Mutations in a minibinder against a PadR family regulator

The starting design is an 89-residue minibinder that lays its first strand alongside a strand of its target, a PadR family transcriptional regulator from Streptomycetaceae. All structures and outcomes here are computed, and none is measured.

Target sequence: MDPSQLLKGVLDLAVLAVLREEDGYGYDVLRRLRKAGLDDVGDASVYGTLRRLYNAGLLTSYVVASDEGPNRKYYALNEPGRQRFRESTDTWNSFARTMSELVGETR

Starting design: MKLSKSVKKHLFKALDELEKLDLSPGQVEGVVVPVTPDGKKVLIIYKKGDSVYIQPGLAGAFRKVISRAGPLIKNKKDLQKFIDEYEKQ

Predicted structure:
């Protein structure tokens, strides 16, 4: 199985988890995912995920006004986004348990 | 409290930019304008649906602010009235 296909299935949850901790802009989210150990995640995948979650009504966005440098778009979970995070966490935990049982434990 | 010229410039620029947005139903877009030098106090101006609102807040409070209705800002006169009232406090 291509690891990138597996990551695509969980990237929504991973991005929600990062934003649940703290609001972030695209590069910040990417950096925090890689720091958490998702080293293979790409820029386009993260930006696309943020746009998809925003369009689904799970995120709000804002710019912080500054006299210095270009403005960055921050994303924040709204209440539907927090609910989606809880549901997706439960779905993931159930799926991971099932897969562990099916694959078999190597001692 | 007196707002700086820079803060007022950012607020009016934000109003102009937000009014031009064509948001999908349920989308919210905003601009957070720091009003104190330490950045702890902010003004949050945002579009929800077809309407623009403004509300005072603290840094990091964007999520909480948009759950409550602030004053409706239909035009530059409304924004100026909000600024004048804010500065009286």
């Amino acid at each position: 199985m291509d690891p990138s296909q597996l990551l695509k299935g969980v990237l929504d949850l991973a991005v929600l988890a990062v934003l649940r901790e703290e609001d972030g802009y695209g590069y910040d989210v990417l950096r925090r995912l890689r720091k958490a150990g998702l080293d293979d995640v790409g820029d386009a995948s993260v930006y696309g995920t943020l746009r998809r979650l925003y369009n689904a009504g799970l995120l709000t966005s804002y710019v912080v006004a500054s006299d210095e440098g270009p403005n960055r778009k921050y994303y924040a979970l709204n209440e539907p986004g927090r609910q989606r995070f809880r549901e997706s966490t439960d779905t993931w935990n159930s799926f991971a348990r099932t897969m562990s049982e099916l694959v078999g434990e190597t001692r | 409290m007196k707002l700086s010229k820079s803060v007022k410039k950012h607020l009016f620029k934000a109003l102009d930019e937000l009014e031009k947005l064509d948001l999908s139903p349920g989308q919210v877009e905003g601009v957070v304008v720091p009003v104190t030098p330490d950045g702890k106090k902010v003004l949050i101006i945002y579009k929800k649906g077809d309407s623009v609102y403004i509300q005072p807040g603290l840094a990091g409070a964007f999520r909480k602010v948009i759950s409550r209705a602030g004053p409706l800002i239909k035009n530059k006169k409304d924004l100026q009235k909000f600024i004048d009232e804010y500065e009286k406090q």

Binder V28, G30 and V32 form backbone hydrogen bonds with target S61, V63 and A65. Around this pairing, the binder's first helix reaches the target loop at D67, and its second helix rests against target T60 and Y62.

The first variant is E29F, in the binder's pairing strand, where the glutamate hydrogen bonds to target Y54 and S61 and forms a salt bridge with K73. It is predicted to bind better and becomes the best design so far. The phenylalanine lies against target S61, Y62, V63 and K73, and binder H10 gains contact with target S66. Covering this surface with a hydrophobic side chain seems to be worth more than the polar bonds given up.

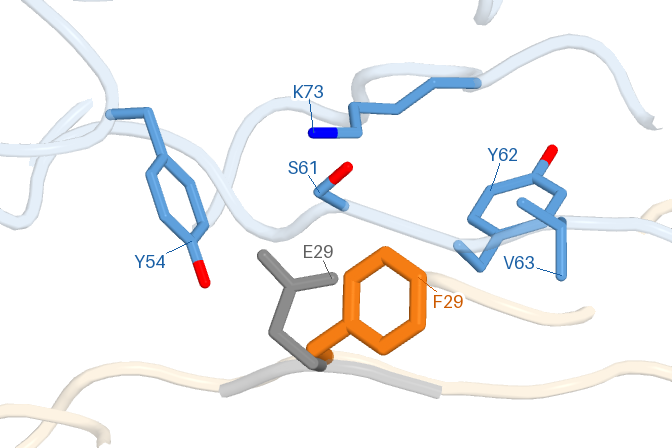
E29F beside target Y54, S61, Y62, V63 and K73, with the old side chain gray, the new one orange and target residues blue. Dashes in these pictures mark polar contacts in a single prediction; only those that persist from model to model count as bonds in the text.

P34V replaces a proline further along the binder strand that touches target V64. Predicted binding is far worse. The valine makes no lasting contact, binder S6 loses its hydrogen bond to target D67, and binder I66 leaves target T60. Losses so far apart suggest that the valine's shape changes how the whole binder sits.

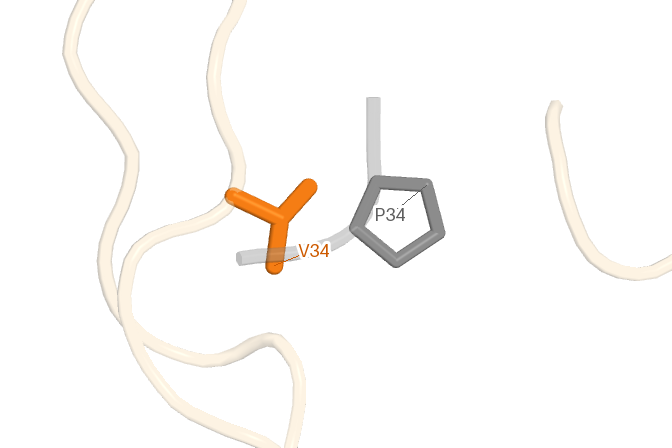
P34V, with the old binder overlaid on the new pose and no target residue near enough to draw.

P34R swaps the same proline, next to target V64, for a long, charged side chain. Predicted binding is about the same, so the proline stays. The arginine also touches V64, and the proline ring is evidently not essential.

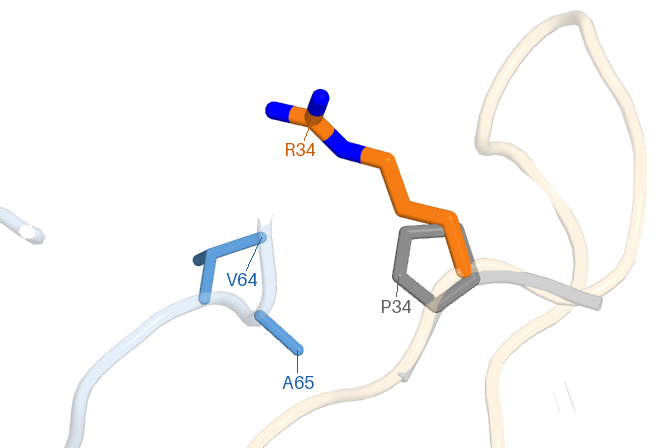
P34R with target V64 and A65.

In the binder's first helix, K9R changes a lysine that has no regular contact with the target. The variant is predicted to bind about as well and is not kept. The arginine forms a salt bridge with target D67, while binder F29 loses touch with target K73. An exposed salt bridge may add little, since water already accommodates both charges.

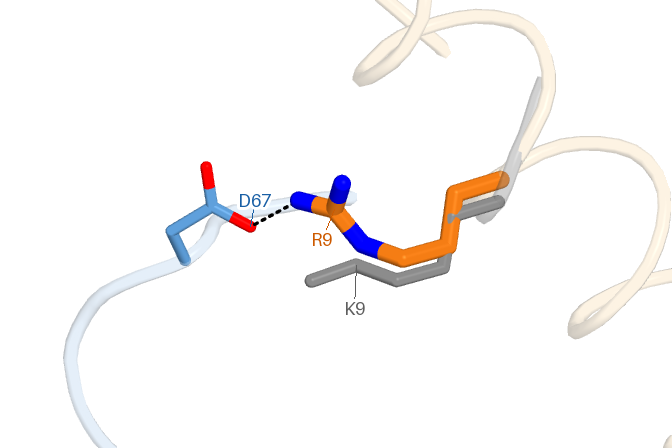
K9R with target D67.

G30F adds a large side chain at the binder glycine whose backbone bonds to target S61 and V63. The design is predicted to bind far worse. The model cannot place it reliably on the target, so its contacts cannot be read. A plausible cause is that the ring has no room where the strands meet.

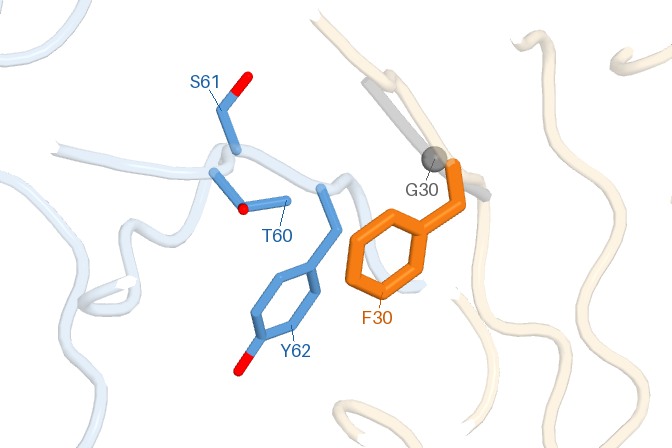
G30F with target T60, S61 and Y62.

F62W enlarges an aromatic residue in the binder's second helix that leans on target Y62. This variant is predicted to bind better, making E29F/F62W the best design so far. The tryptophan spans target T60, S61 and Y62 and hydrogen bonds to T60, though binder F29 no longer reaches target K73. The indole probably helps by covering more of the strand and offering an NH group that phenylalanine lacks.

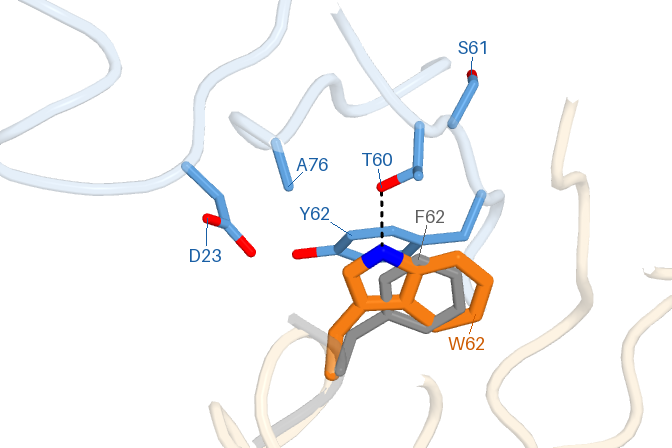
F62W with target D23, T60, S61, Y62 and A76.

F29K puts a lysine where the binder's phenylalanine covers target S61, Y62 and V63. The prediction is for worse binding. Those contacts disappear, and the new positive charge sits close to target K73. Binder V28 also loses a backbone hydrogen bond to target Y54, and binder H10 parts from target S66. Lost packing and charge repulsion may both contribute.

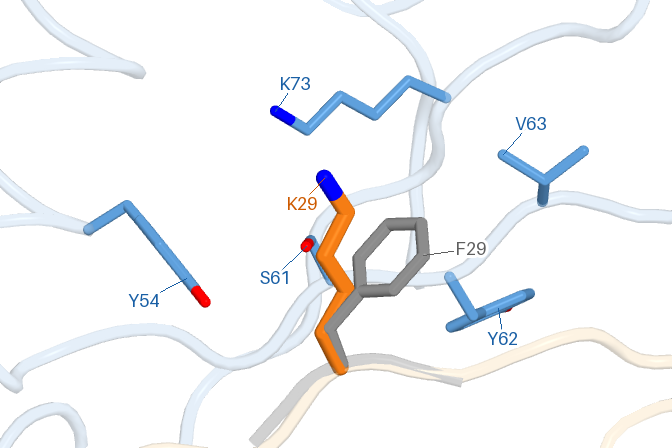
F29K with target Y54, S61, Y62, V63 and K73.

V32I lengthens a binder valine that nestles against target Y62 and V64 while its backbone pairs with V63 and A65. Predicted binding hardly changes, and the valine is retained. Isoleucine makes the same contacts, so the extra carbon appears to fit without adding anything.

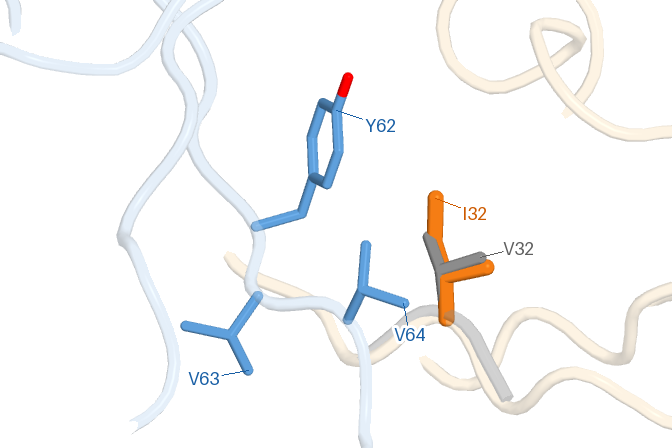
V32I with target Y62, V63 and V64.

F29M trades the binder's ring over target S61, Y62 and V63 for a flexible hydrophobic chain. It is predicted to bind about equally well, and F29 stays. The methionine touches only S61, and binder H10 loses its contact with target S66. Since this thinner packing suffices, an uncharged, hydrophobic side chain may matter more here than an aromatic ring.

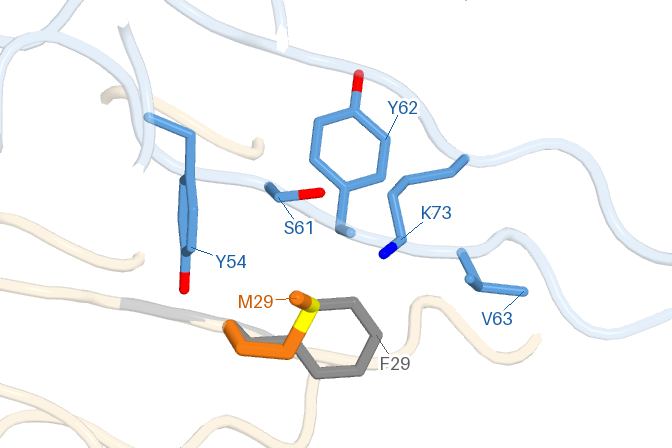
F29M with target Y54, S61, Y62, V63 and K73.

V32A trims the binder valine that meets target Y62 and V64. Binding is predicted to be far worse. The alanine keeps the backbone bonds and the V64 contact but falls short of Y62. Binder W62 loses its bond to target T60 and its contact with S61, and binder R63 loses a bond to the backbone of target L19. The valine's bulk probably helps seat the second helix as well as its own strand.

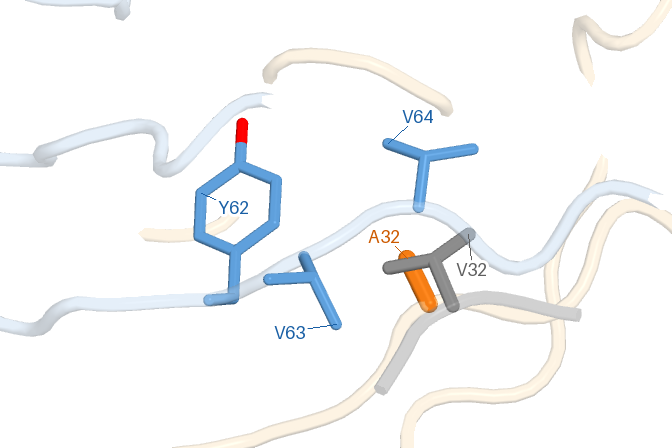
V32A with target Y62, V63 and V64.

V28I alters a binder strand residue that touches target T60 and makes backbone hydrogen bonds to Y54 and S61. The predicted result is level with the best design so far, which stands. Isoleucine preserves all of these interactions, as might be expected when the bonds come from the backbone and the side chains are so alike.

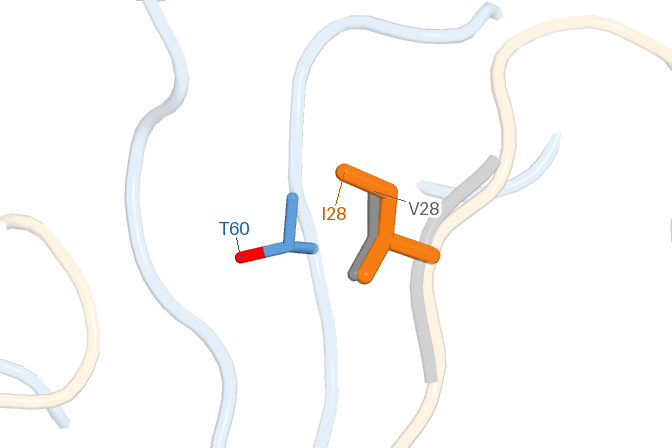
V28I with target T60.

Q27Y sits in the binder loop just before the strand, where the glutamine touches target Y54 and hydrogen bonds to N55. The variant is predicted to bind worse. The tyrosine contacts target Y54, N55 and G57 and bonds to the backbone of N55, while binder H10 loses target S66. The wider contact brings no benefit, and the contacts do not clearly explain the decline.

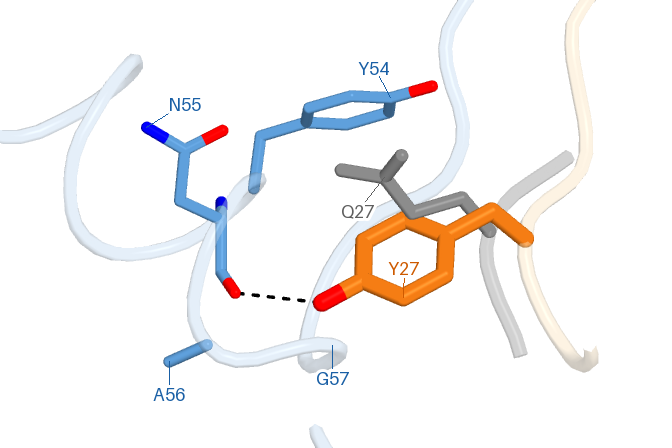
Q27Y with target Y54, N55, A56 and G57.

P34I returns to the binder proline beside target V64. Predicted binding comes out far worse. The isoleucine still touches V64 and binder H10 gains packing with target D67, but binder W62 loses its bond to target T60 and its contact with S61. Isoleucine and valine both branch next to the backbone, whereas the tolerated arginine does not, so that branch may be what disturbs the fit.

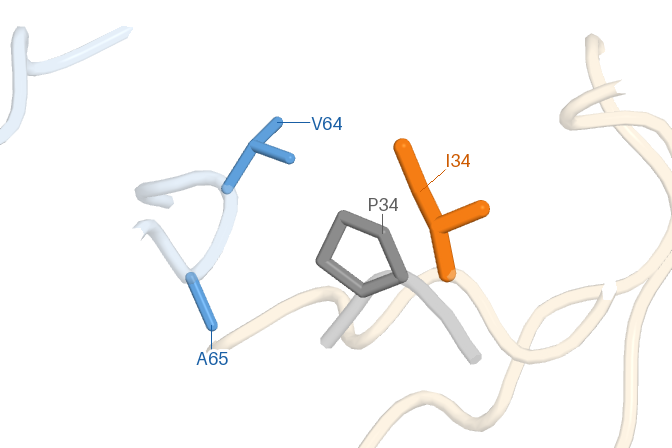
P34I with target V64 and A65.

H10D changes the histidine in the binder's first helix that rests on target A65 and S66 and hydrogen bonds to D67. This design is predicted to bind far worse. The aspartate still touches A65 but brings a negative charge close to D67. Binder S6 loses its own bond to D67, and binder W62 loses its hold on target T60 and S61, although binder F29 regains target K73. Repulsion from the acidic loop probably shifts the binder.

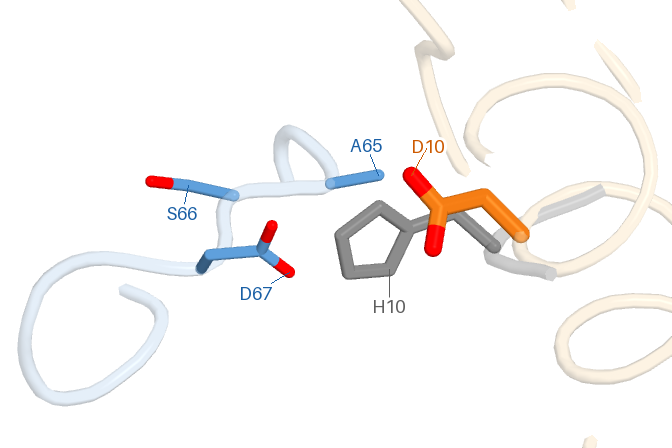
H10D with target A65, S66 and D67.

R63N replaces an arginine in the binder's second helix that bonds to the backbone of target L19 and forms a salt bridge with D23, but also lies near the positive R82. Predicted binding is essentially unchanged, and the arginine remains. The asparagine bonds to the backbone of target L77 instead, and binder H10 slips off target S66. The arginine's attraction and repulsion may roughly cancel.

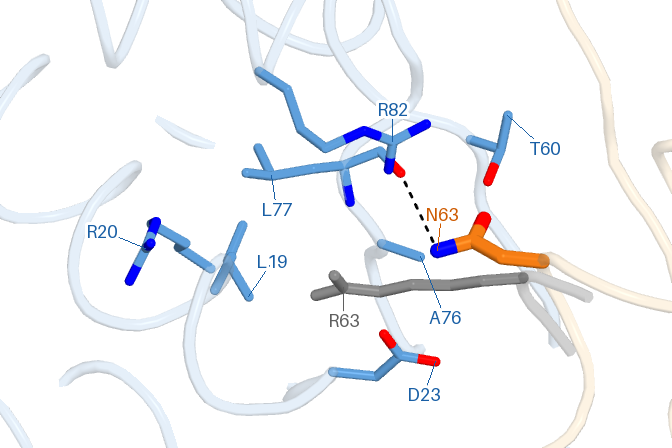
R63N with target L19, R20, D23, T60, A76, L77 and R82.

W62T puts a small polar residue in place of the binder tryptophan that covers target T60, S61 and Y62 and bonds to T60. It is predicted to bind worse. The threonine touches only Y62, which supports the idea that this helix needs a large side chain to reach across the target strand.

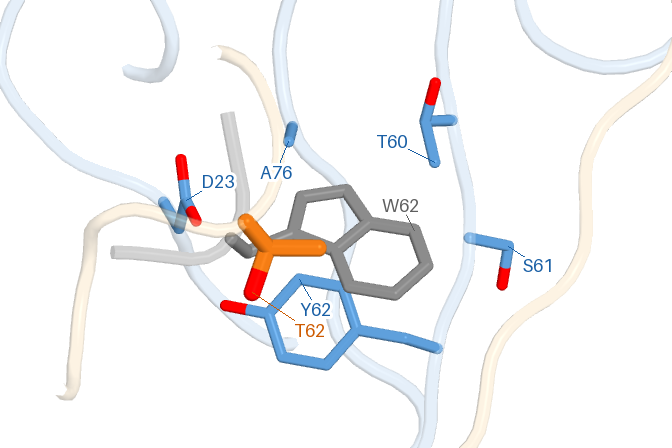
W62T with target D23, T60, S61, Y62 and A76.

H10S shortens the binder histidine that meets target A65, S66 and D67. The variant is predicted to bind about the same and is not adopted. The serine only grazes A65, so the histidine's contacts look dispensable. This suggests that H10D suffers mainly from the charge it adds.

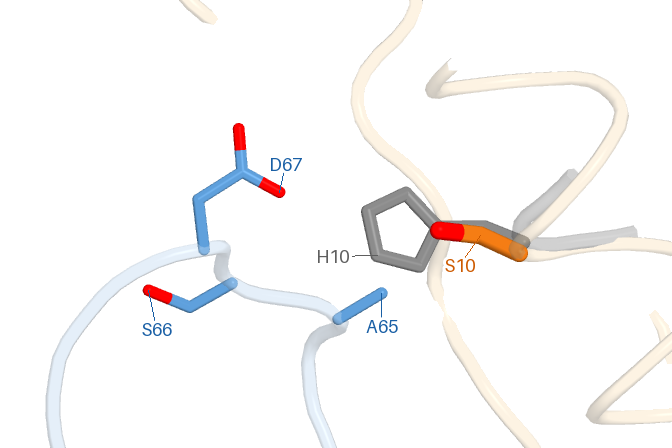
H10S with target A65, S66 and D67.

The best design overall is E29F/F62W. It is predicted to bind far better than the starting design, and its interface is modelled with confidence.

Final design: MKLSKSVKKHLFKALDELEKLDLSPGQVFGVVVPVTPDGKKVLIIYKKGDSVYIQPGLAGAWRKVISRAGPLIKNKKDLQKFIDEYEKQ

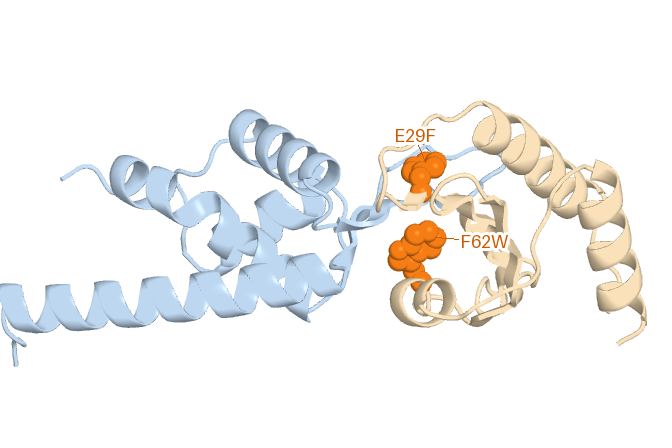
The final complex, with the target pale blue, the binder pale orange and the side chains of E29F and F62W as orange spheres.

Against this target, the predictions favor a binder strand paired with target S61 to A65 and flanked by hydrophobic side chains. Binder position 29 does best with an uncharged, hydrophobic residue such as phenylalanine or methionine. Position 32 needs the bulk of valine or isoleucine against target Y62 and V64, and either residue serves at 28. Position 30 is best left as glycine, and position 62 favors tryptophan, which spans target T60 to Y62 and hydrogen bonds to T60. The polar contacts of binder positions 9, 10 and 63 appear to matter less.

The predictions argue against a positive charge at binder position 29 near target K73, and against a negative charge at 10 near target D67. They also disfavor a bulky residue at 30, small ones at 32 or 62, tyrosine at 27, and valine or isoleucine at 34, where proline or arginine fits.